Edits to a minibinder against an MftR C-terminal domain

The surface that the binder covered was a broad, mostly helical face of an MftR C-terminal domain-containing protein from Actinomycetes. Aromatic and aliphatic side chains made up much of it, with charged residues scattered among them. The binder, an 80-residue miniprotein, lay across this face with three helices, the first making the most extensive contact. All structures and changes in binding described here were computed, not measured.

Target sequence: MQAALRILDAELTAMTAGLAASGDPDSAIAGYRRFGELIDATPSLRAYQSDTMDRFVTVAAELLAERVGLSPGDPEPQIAAAALLGLWRVQFQSLRRHLATTSDPAKLHNEVTTDVRRAARLIENGLTSSWPS

Starting binder sequence: DDIELEILFLLKPATIYKKAFKYLLKKYKDPEIQKELKFLYGMFKKFFKDVRRKNYSKEDIEKVKKRIVRNFGFGDELED

In silico complex, binder last:
Amino acid sequence: MQAALRILDAELTAMTAGLAASGDPDSAIAGYRRFGELIDATPSLRAYQSDTMDRFVTVAAELLAERVGLSPGDPEPQIAAAALLGLWRVQFQSLRRHLATTSDPAKLHNEVTTDVRRAARLIENGLTSSWPS
Amino acid sequence: DDIELEILFLLKPATIYKKAFKYLLKKYKDPEIQKELKFLYGMFKKFFKDVRRKNYSKEDIEKVKKRIVRNFGFGDELED
């Protein structure tokens, strides 16, 4: 859990720092919005994202199963892998939603972090009670 | 284990975003779209380069890349 949150926060921090340091913050925010819109309008890219996410879930399940001596096909590493990689989706969707209502990098960072930590708490509570560690 | 998961979590968006940026920059030639996407892609590349360089050995990154290639059969988009 903490490894995933560390990388997600590093990604968000780099994005918001880039917005803050931009000589044209409005253009940088427009670029984020445009990227999301163009992906949504491109079924082949959406299919690629879905397929790639599934493949990364498979690899994450292998790593998690090795860590605790389970099979990658066991339900525990499978659900944990899907849930942890799902946090990236939560962050991405939260970022797009909040970018529609604010261009303040600090406010954006705080709002997105709040959403991601809510999701992470649900996962952590479920995984902690079921996951051998 | 946590290092391998961190690297996996780093390489996932790198793989997805790189493909998306290259495709969209090739498809959309409007100068404003080009400017917007190039700036965003540059920020994204800088983030992944900085995090990789400061936190992870080349050996650990290559180990995770090899595991990913085994599942994908497509490895050159993982170099960044």

A script chose the edits, and every edit was to the binder. Each trial was built on and compared with the template, meaning the best design up to that point.

Trial 1 was K12F, in the first helix. The lysine had lain against the target's M53, F56, L85 and W88. The variant was predicted to bind more tightly and became the template. The phenylalanine kept those neighbors and also reached the target's T52. This pocket was largely nonpolar, so an aromatic ring probably filled it better, and without the cost of burying a charge.

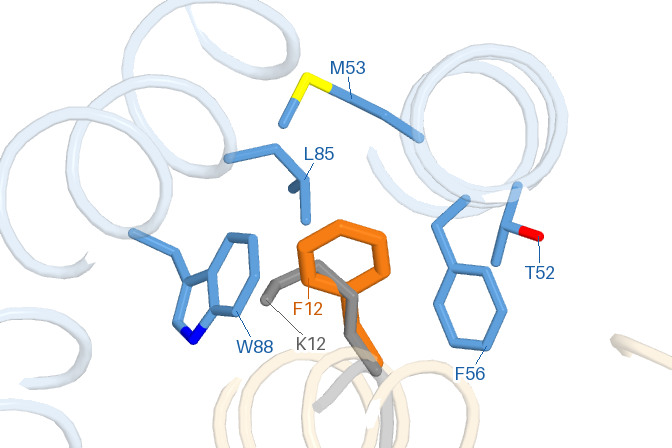
K12F, with the old side chain in gray, the new one in orange and the target's T52, M53, F56, L85 and W88 in blue. These views use one predicted model apiece and draw its polar contacts as dashes; a bond that most other predictions lack is treated as absent in the text.

Trial 2 tried F72L+E77Q, both in the loop after the third helix. F72 had touched the target's R55, T58 and V59, while E77 had rested on its Y48 and hydrogen-bonded to it. Predicted affinity stayed about level, and the template was unchanged. The leucine gave up T58 but held R55 and V59, with a backbone hydrogen bond to R55, and the glutamine still bonded to Y48. Neither the ring nor the charge seemed essential.

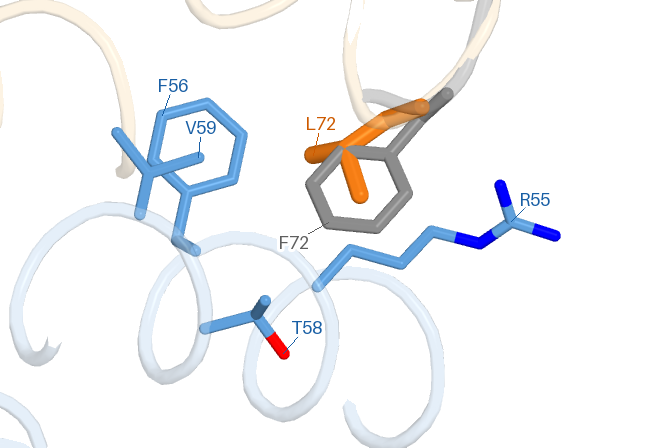
F72L beside the target's R55, F56, T58 and V59.

Trial 3 combined L24F+I68L. In the first helix, L24 had met the target's F35, L38 and L45; in the third, I68 had met its F56 and V59. The pair ranked about the same as the template and was not kept. F24 extended to the target's I39 and T42, and L68 had the same partners as the isoleucine. There was apparently room for a ring at position 24, though the wider contact brought no net gain.

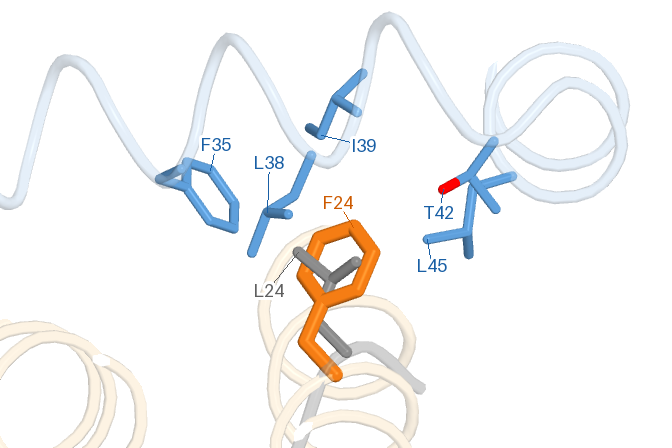
L24F among the target's F35, L38, I39, T42 and L45.

Trial 4 made the single edit L11V, at a first-helix residue that had only grazed the target's F56. Predicted binding was essentially unchanged, so the template stayed. The valine sat more steadily against F56, but the position was probably too peripheral for that to matter.

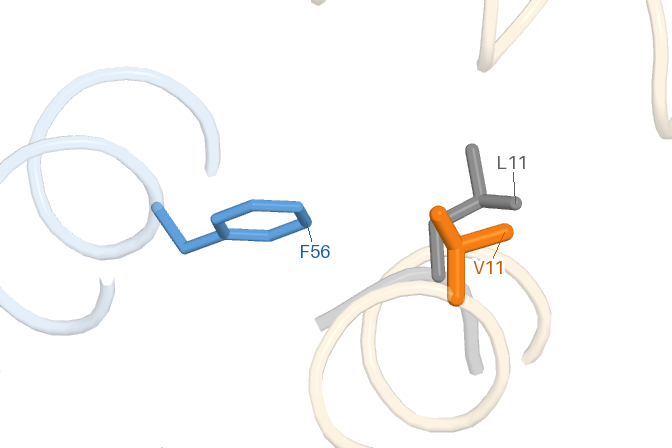
L11V next to the target's F56.

In trial 5 the edits were F12Y+L24W. F12 had occupied the pocket formed by the target's T52, M53, F56, L85 and W88, and L24 had touched its F35, L38 and L45. The variant ranked level with the template and was set aside. The tyrosine kept the same pocket contacts, while the tryptophan added the target's I39 and a hydrogen bond to T42. Nearby, the binder's A20 and Y23 lost contact with the target's F35 and L45 respectively, which may have offset any gain. Position 12 appeared to accept either ring.

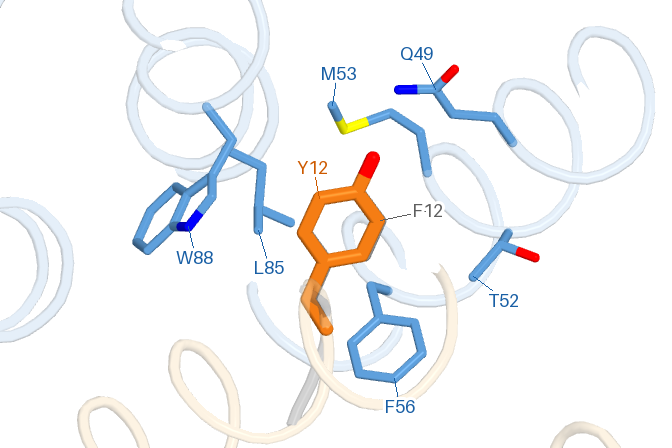
F12Y with the target's Q49, T52, M53, F56, L85 and W88.

Trial 6 introduced F21Y+F74E. F21, in the first helix, had leaned on the target's F35, and F74, in the trailing loop, on its R55 and F56. Predicted affinity hardly moved, and the template remained. Neither new residue held a consistent contact with the target. The two phenylalanines may have contributed little, or new contacts, such as the binder's L40 against the target's F35, may have compensated.

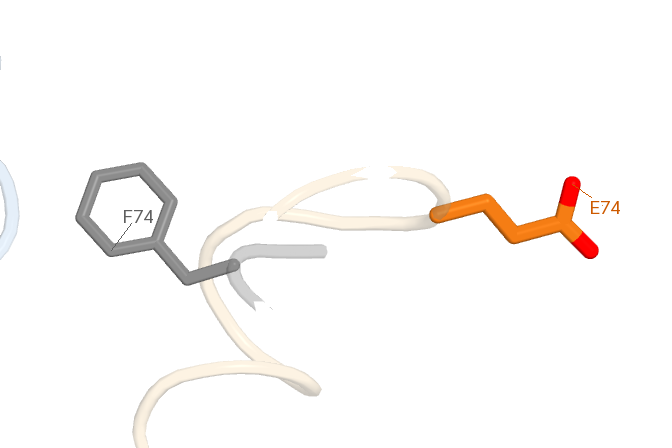
F74E, with the old binder laid onto the new pose and no target residue near enough to be drawn.

Trial 7 brought together D1Y+L8E+K19M. At the binder's N-terminus, D1 had brushed the target's R67. In the first helix, L8 had sat against the target's F56, V59 and A60, and K19 against its Y48. This design was predicted to bind far more weakly and was dropped. Y1 now lay against the target's R67, and M19 spread over Y48, Q49 and T52, while E8 stayed among the leucine's nonpolar neighbors. A carboxylate stranded there was the likeliest cause, although none of these edits was tested alone.

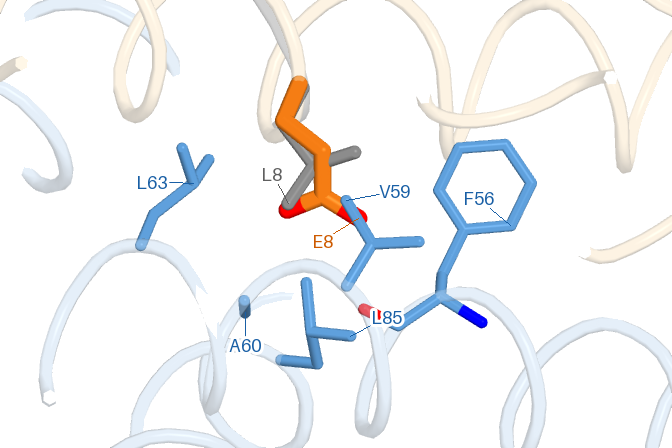
L8E facing the target's F56, V59, A60, L63 and L85.

Trial 8 was Y23H+R67F+E77R. Y23, in the first helix, had touched the target's T42 and L45, and E77 had hydrogen-bonded to its Y48. The binder's R67, in the third helix, had stretched over the target's V59 and L63 to form salt bridges with E62 and E66. The variant ranked far worse, and the template stood. It could not be placed reliably on the target, so there were no new contacts to read. A phenylalanine cannot replace arginine's pairing with two glutamates, which was a plausible explanation, but the other edits could have contributed.

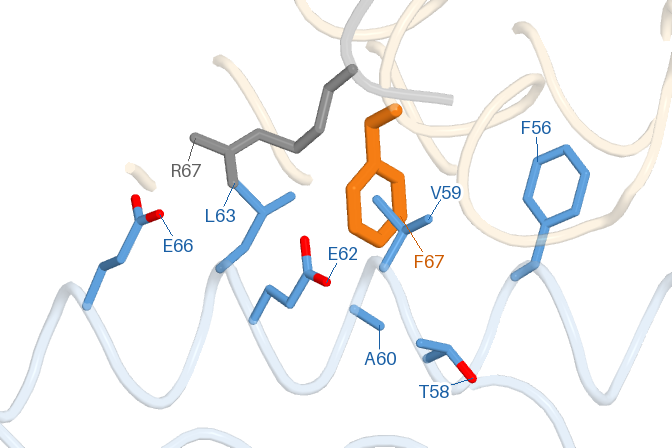
R67F laid onto the earlier design's pose, near the target's F56, T58, V59, A60, E62, L63 and E66.

Trial 9 paired L11F+I33M. L11 had made only glancing contact with the target's F56, and I33, in the second helix, had rested on its R34. No real change in affinity was predicted, and the edits were not carried forward. F11 settled against F56, and M33 reached the target's L38 as well as R34. With valine and phenylalanine both tolerated, position 11 looked indifferent to the size of its hydrophobic side chain.

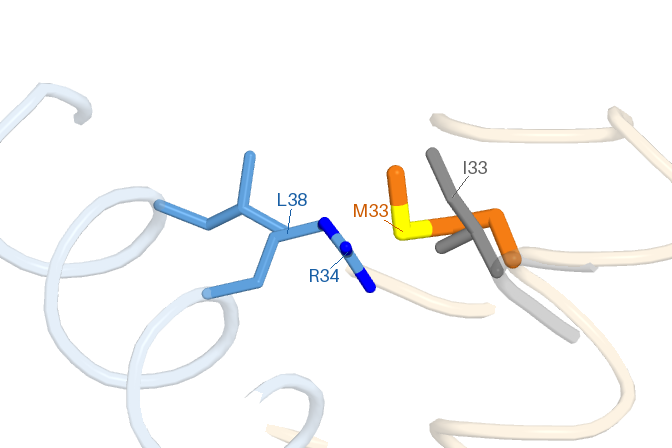
I33M alongside the target's R34 and L38.

Trial 10 applied E4P+I16V+F72I. In the first helix, E4 had touched the target's L63 and formed a salt bridge with its R67, and I16 had lain against its Y48, Q49 and T52. F72 had contacted the target's R55, T58 and V59. Predicted affinity fell sharply, and the variant was discarded. No dependable binding arrangement emerged, leaving the cause open. Proline lacks a backbone amide hydrogen and might have disturbed the start of the helix, while the shorter valine might have loosened the middle of the interface.

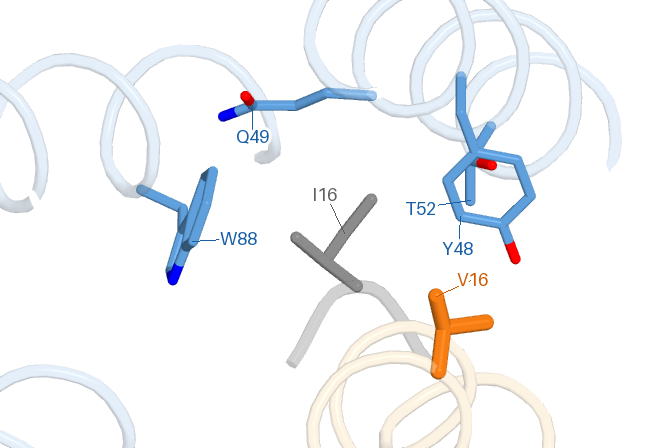
I16V laid onto the earlier design's pose, with the target's Y48, Q49, T52 and W88.

Trial 11 changed two loop residues with F72M+F74I. F72 had touched the target's R55, T58 and V59, and F74 its R55 and F56. The result ranked on a par with the template, which was retained. The methionine lay against R55 and F56, whereas the isoleucine found no lasting partner. Since both rings could go at once, the loop probably did not depend on aromatic contact.

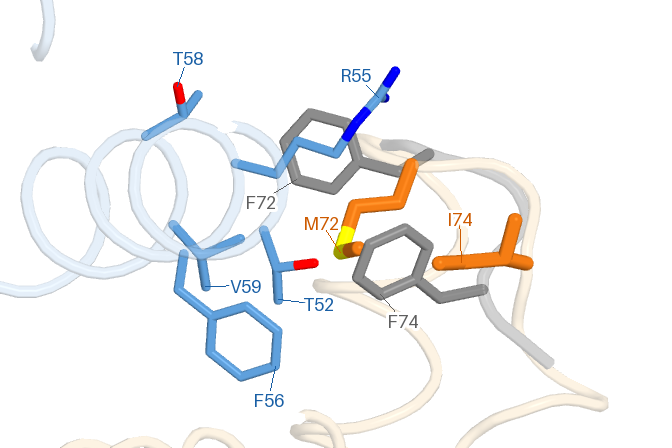
F72M+F74I near the target's T52, R55, F56, T58 and V59.

Trial 12 consisted of L5K+L10H+L24W, all in the first helix. L5 had nestled against the target's A60, L63 and L64, L10 had just reached its I7, and L24 had touched its F35, L38 and L45. The design was predicted to bind far worse and was not adopted. Its position on the target was too uncertain to interpret. Because L24W had been tolerated in trial 5, suspicion fell on the other edits, especially L5K, which put a charge where a leucine had met nonpolar side chains.

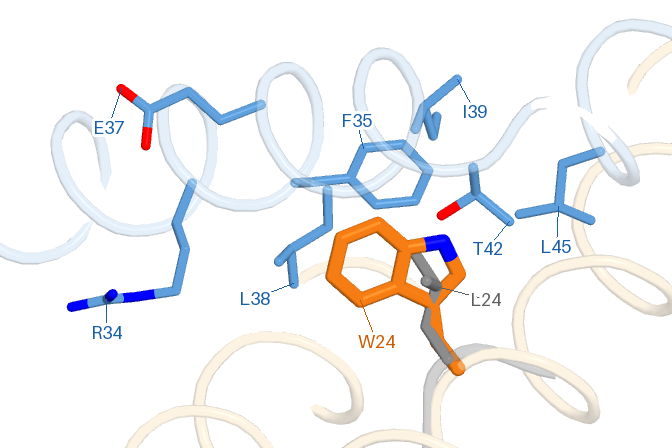
L24W laid onto the earlier design's pose, among the target's R34, F35, E37, L38, I39, T42 and L45.

Trial 13 tested E4D+E6T near the start of the first helix. E4 had touched the target's L63 and paired with its R67; E6 had touched its A3 and paired with its R6. Predicted binding held about steady, and the template did not change. The shorter residues kept L63 and A3, but both salt bridges disappeared. Such ion pairs at the rim of an interface compete with water and may have been worth little, though the binder's L5 and F9 also gained contact with the target's L84 and W88 respectively.

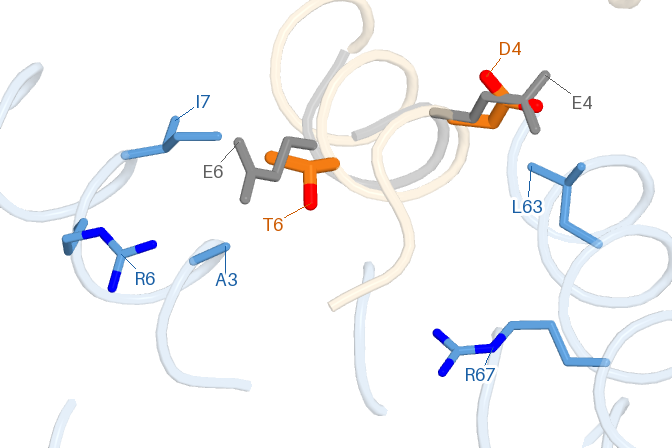
E4D+E6T with the target's A3, R6, I7, L63 and R67.

Trial 14 made the edits Y23E+F44Y. Y23 had lain against the target's T42 and L45, and F44, in the second helix, against its Y32. Predicted affinity rose, and this variant became the template. E23 kept L45 and hydrogen-bonded to the target's S44. Y44 kept Y32, added a hydrogen bond to it and reached the target's E11. Each edit supplied a polar group where a partner was available, so either or both could have been responsible.

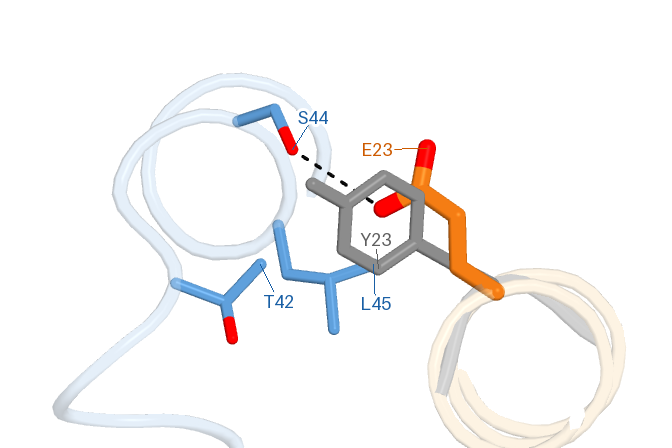
Y23E beside the target's T42, S44 and L45.

Trial 15 was P13Q+T15V+L40I. In the first helix, P13 had touched the target's W88 and T15 its Y48; in the second, L40 had touched its Y32 and F35. The combination ranked better and took over as the template. Q13 stayed against W88 and hydrogen-bonded to the target's E11, V15 kept Y48, and I40 kept only Y32. The binder's F9 also gained contact with the target's W88, and its Y17 formed a hydrogen bond to that residue. Removing a mid-helix proline may have let the helix seat better around the tryptophan, and valine may have suited the Y48 ring better than threonine, but the contributions were not separated.

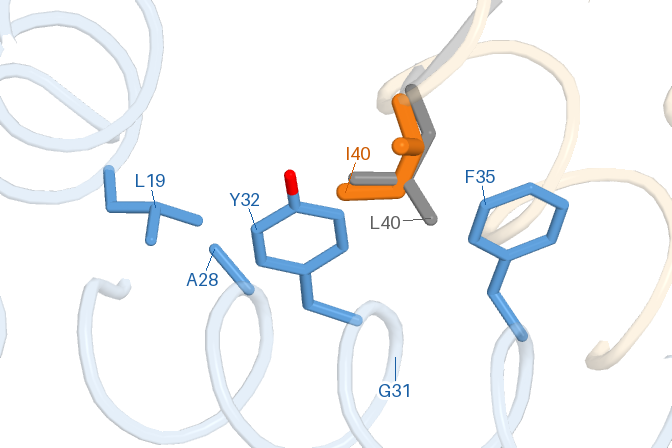
L40I with the target's L19, A28, G31, Y32 and F35.

Trial 16 made the edit V15A, at the residue that had rested on the target's Y48. The variant was predicted to bind more weakly, so the template kept its valine. The alanine scarcely reached Y48, and no other contact changed. This suggested that position 15 needed enough bulk to meet the ring.

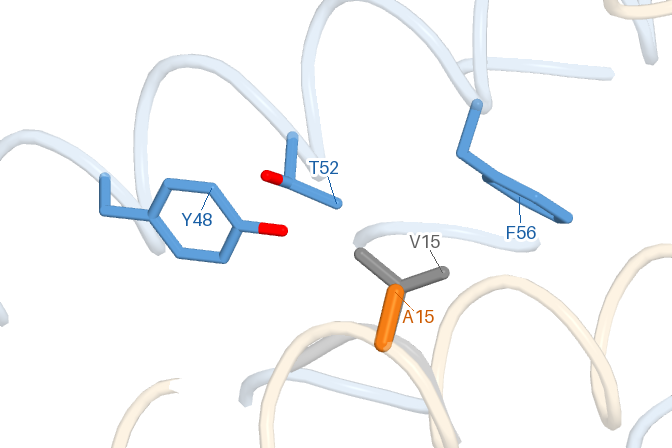
V15A near the target's Y48, T52 and F56.

Trial 17 tried F9L in the first helix, where the phenylalanine had contacted the target's A4, I7, L8, L85 and W88. Predicted affinity was much the same, and the template was left as it was. The leucine held A4, I7 and L8 but lost L85 and W88, and the hydrogen bond from the binder's Q13 to the target's E11 also lapsed. The contacts did not explain why these losses cost so little.

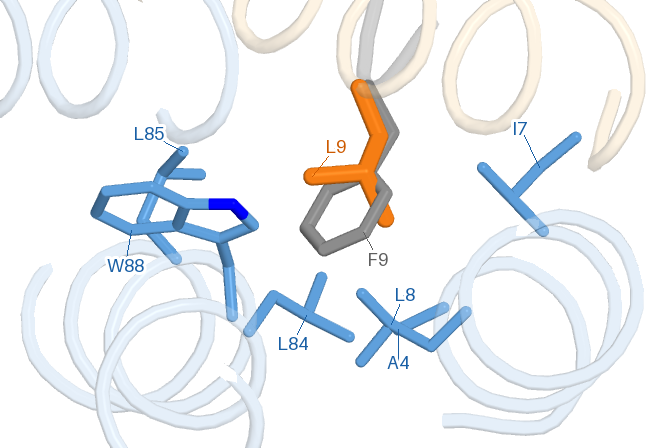
F9L among the target's A4, I7, L8, L84, L85 and W88.

Trial 18 was F72I alone. In this template, F72 had touched the target's R55, F56 and V59. The variant ranked about even and was not kept. The isoleucine met the same residues, in keeping with the tolerance shown for leucine and methionine. Although the template had changed since trial 10, this pointed toward E4P or I16V as the source of that trial's predicted loss.

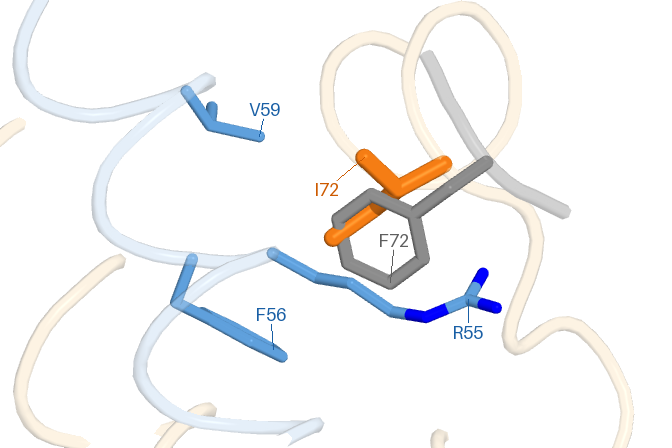
F72I against the target's R55, F56 and V59.

The best design was the one from trial 15, carrying K12F+P13Q+T15V+Y23E+L40I+F44Y. It ranked far better than the starting design, and its interface was modelled with confidence.

Final binder sequence: DDIELEILFLLFQAVIYKKAFKELLKKYKDPEIQKELKFIYGMYKKFFKDVRRKNYSKEDIEKVKKRIVRNFGFGDELED

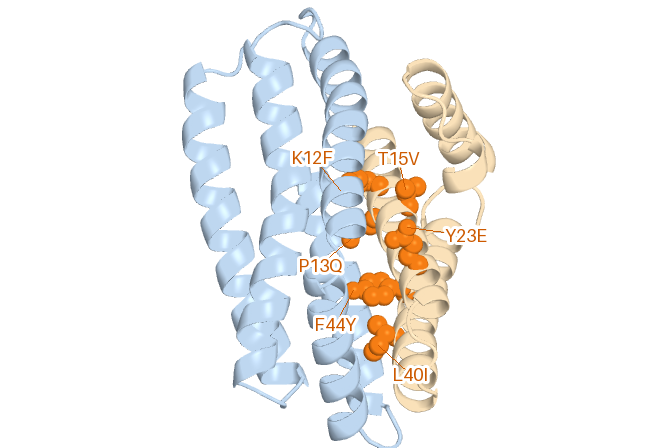
The whole final complex, with the target in pale blue, the binder in pale orange and the side chains that differ from the start as orange spheres.

The predictions favored a binder whose first helix laid hydrophobic side chains along the target's nonpolar face. The clearest preferences were an aromatic ring at binder position 12, in the pocket around the target's M53, F56 and W88, and valine over alanine at position 15, against its Y48. Favored as parts of combined edits were glutamine at 13 near the target's E11 and W88, tyrosine at 44 against its Y32, glutamate at 23 and isoleucine at 40. Binder positions 9, 11, 24 and 72 accepted several hydrophobic side chains, and enlarging 11 or 24 brought no predicted gain.

The predictions also favored keeping the binder's L5 and L8 against the target's stretch from F56 to L64, its I16 against Y48, Q49 and T52, and its R67 paired with the target's E62 and E66. That advice was less certain, because each was replaced only in company with other edits. On the same evidence, the changes to avoid were a charge at position 5 or 8, a proline at 4, a smaller side chain at 16 and loss of the arginine at 67.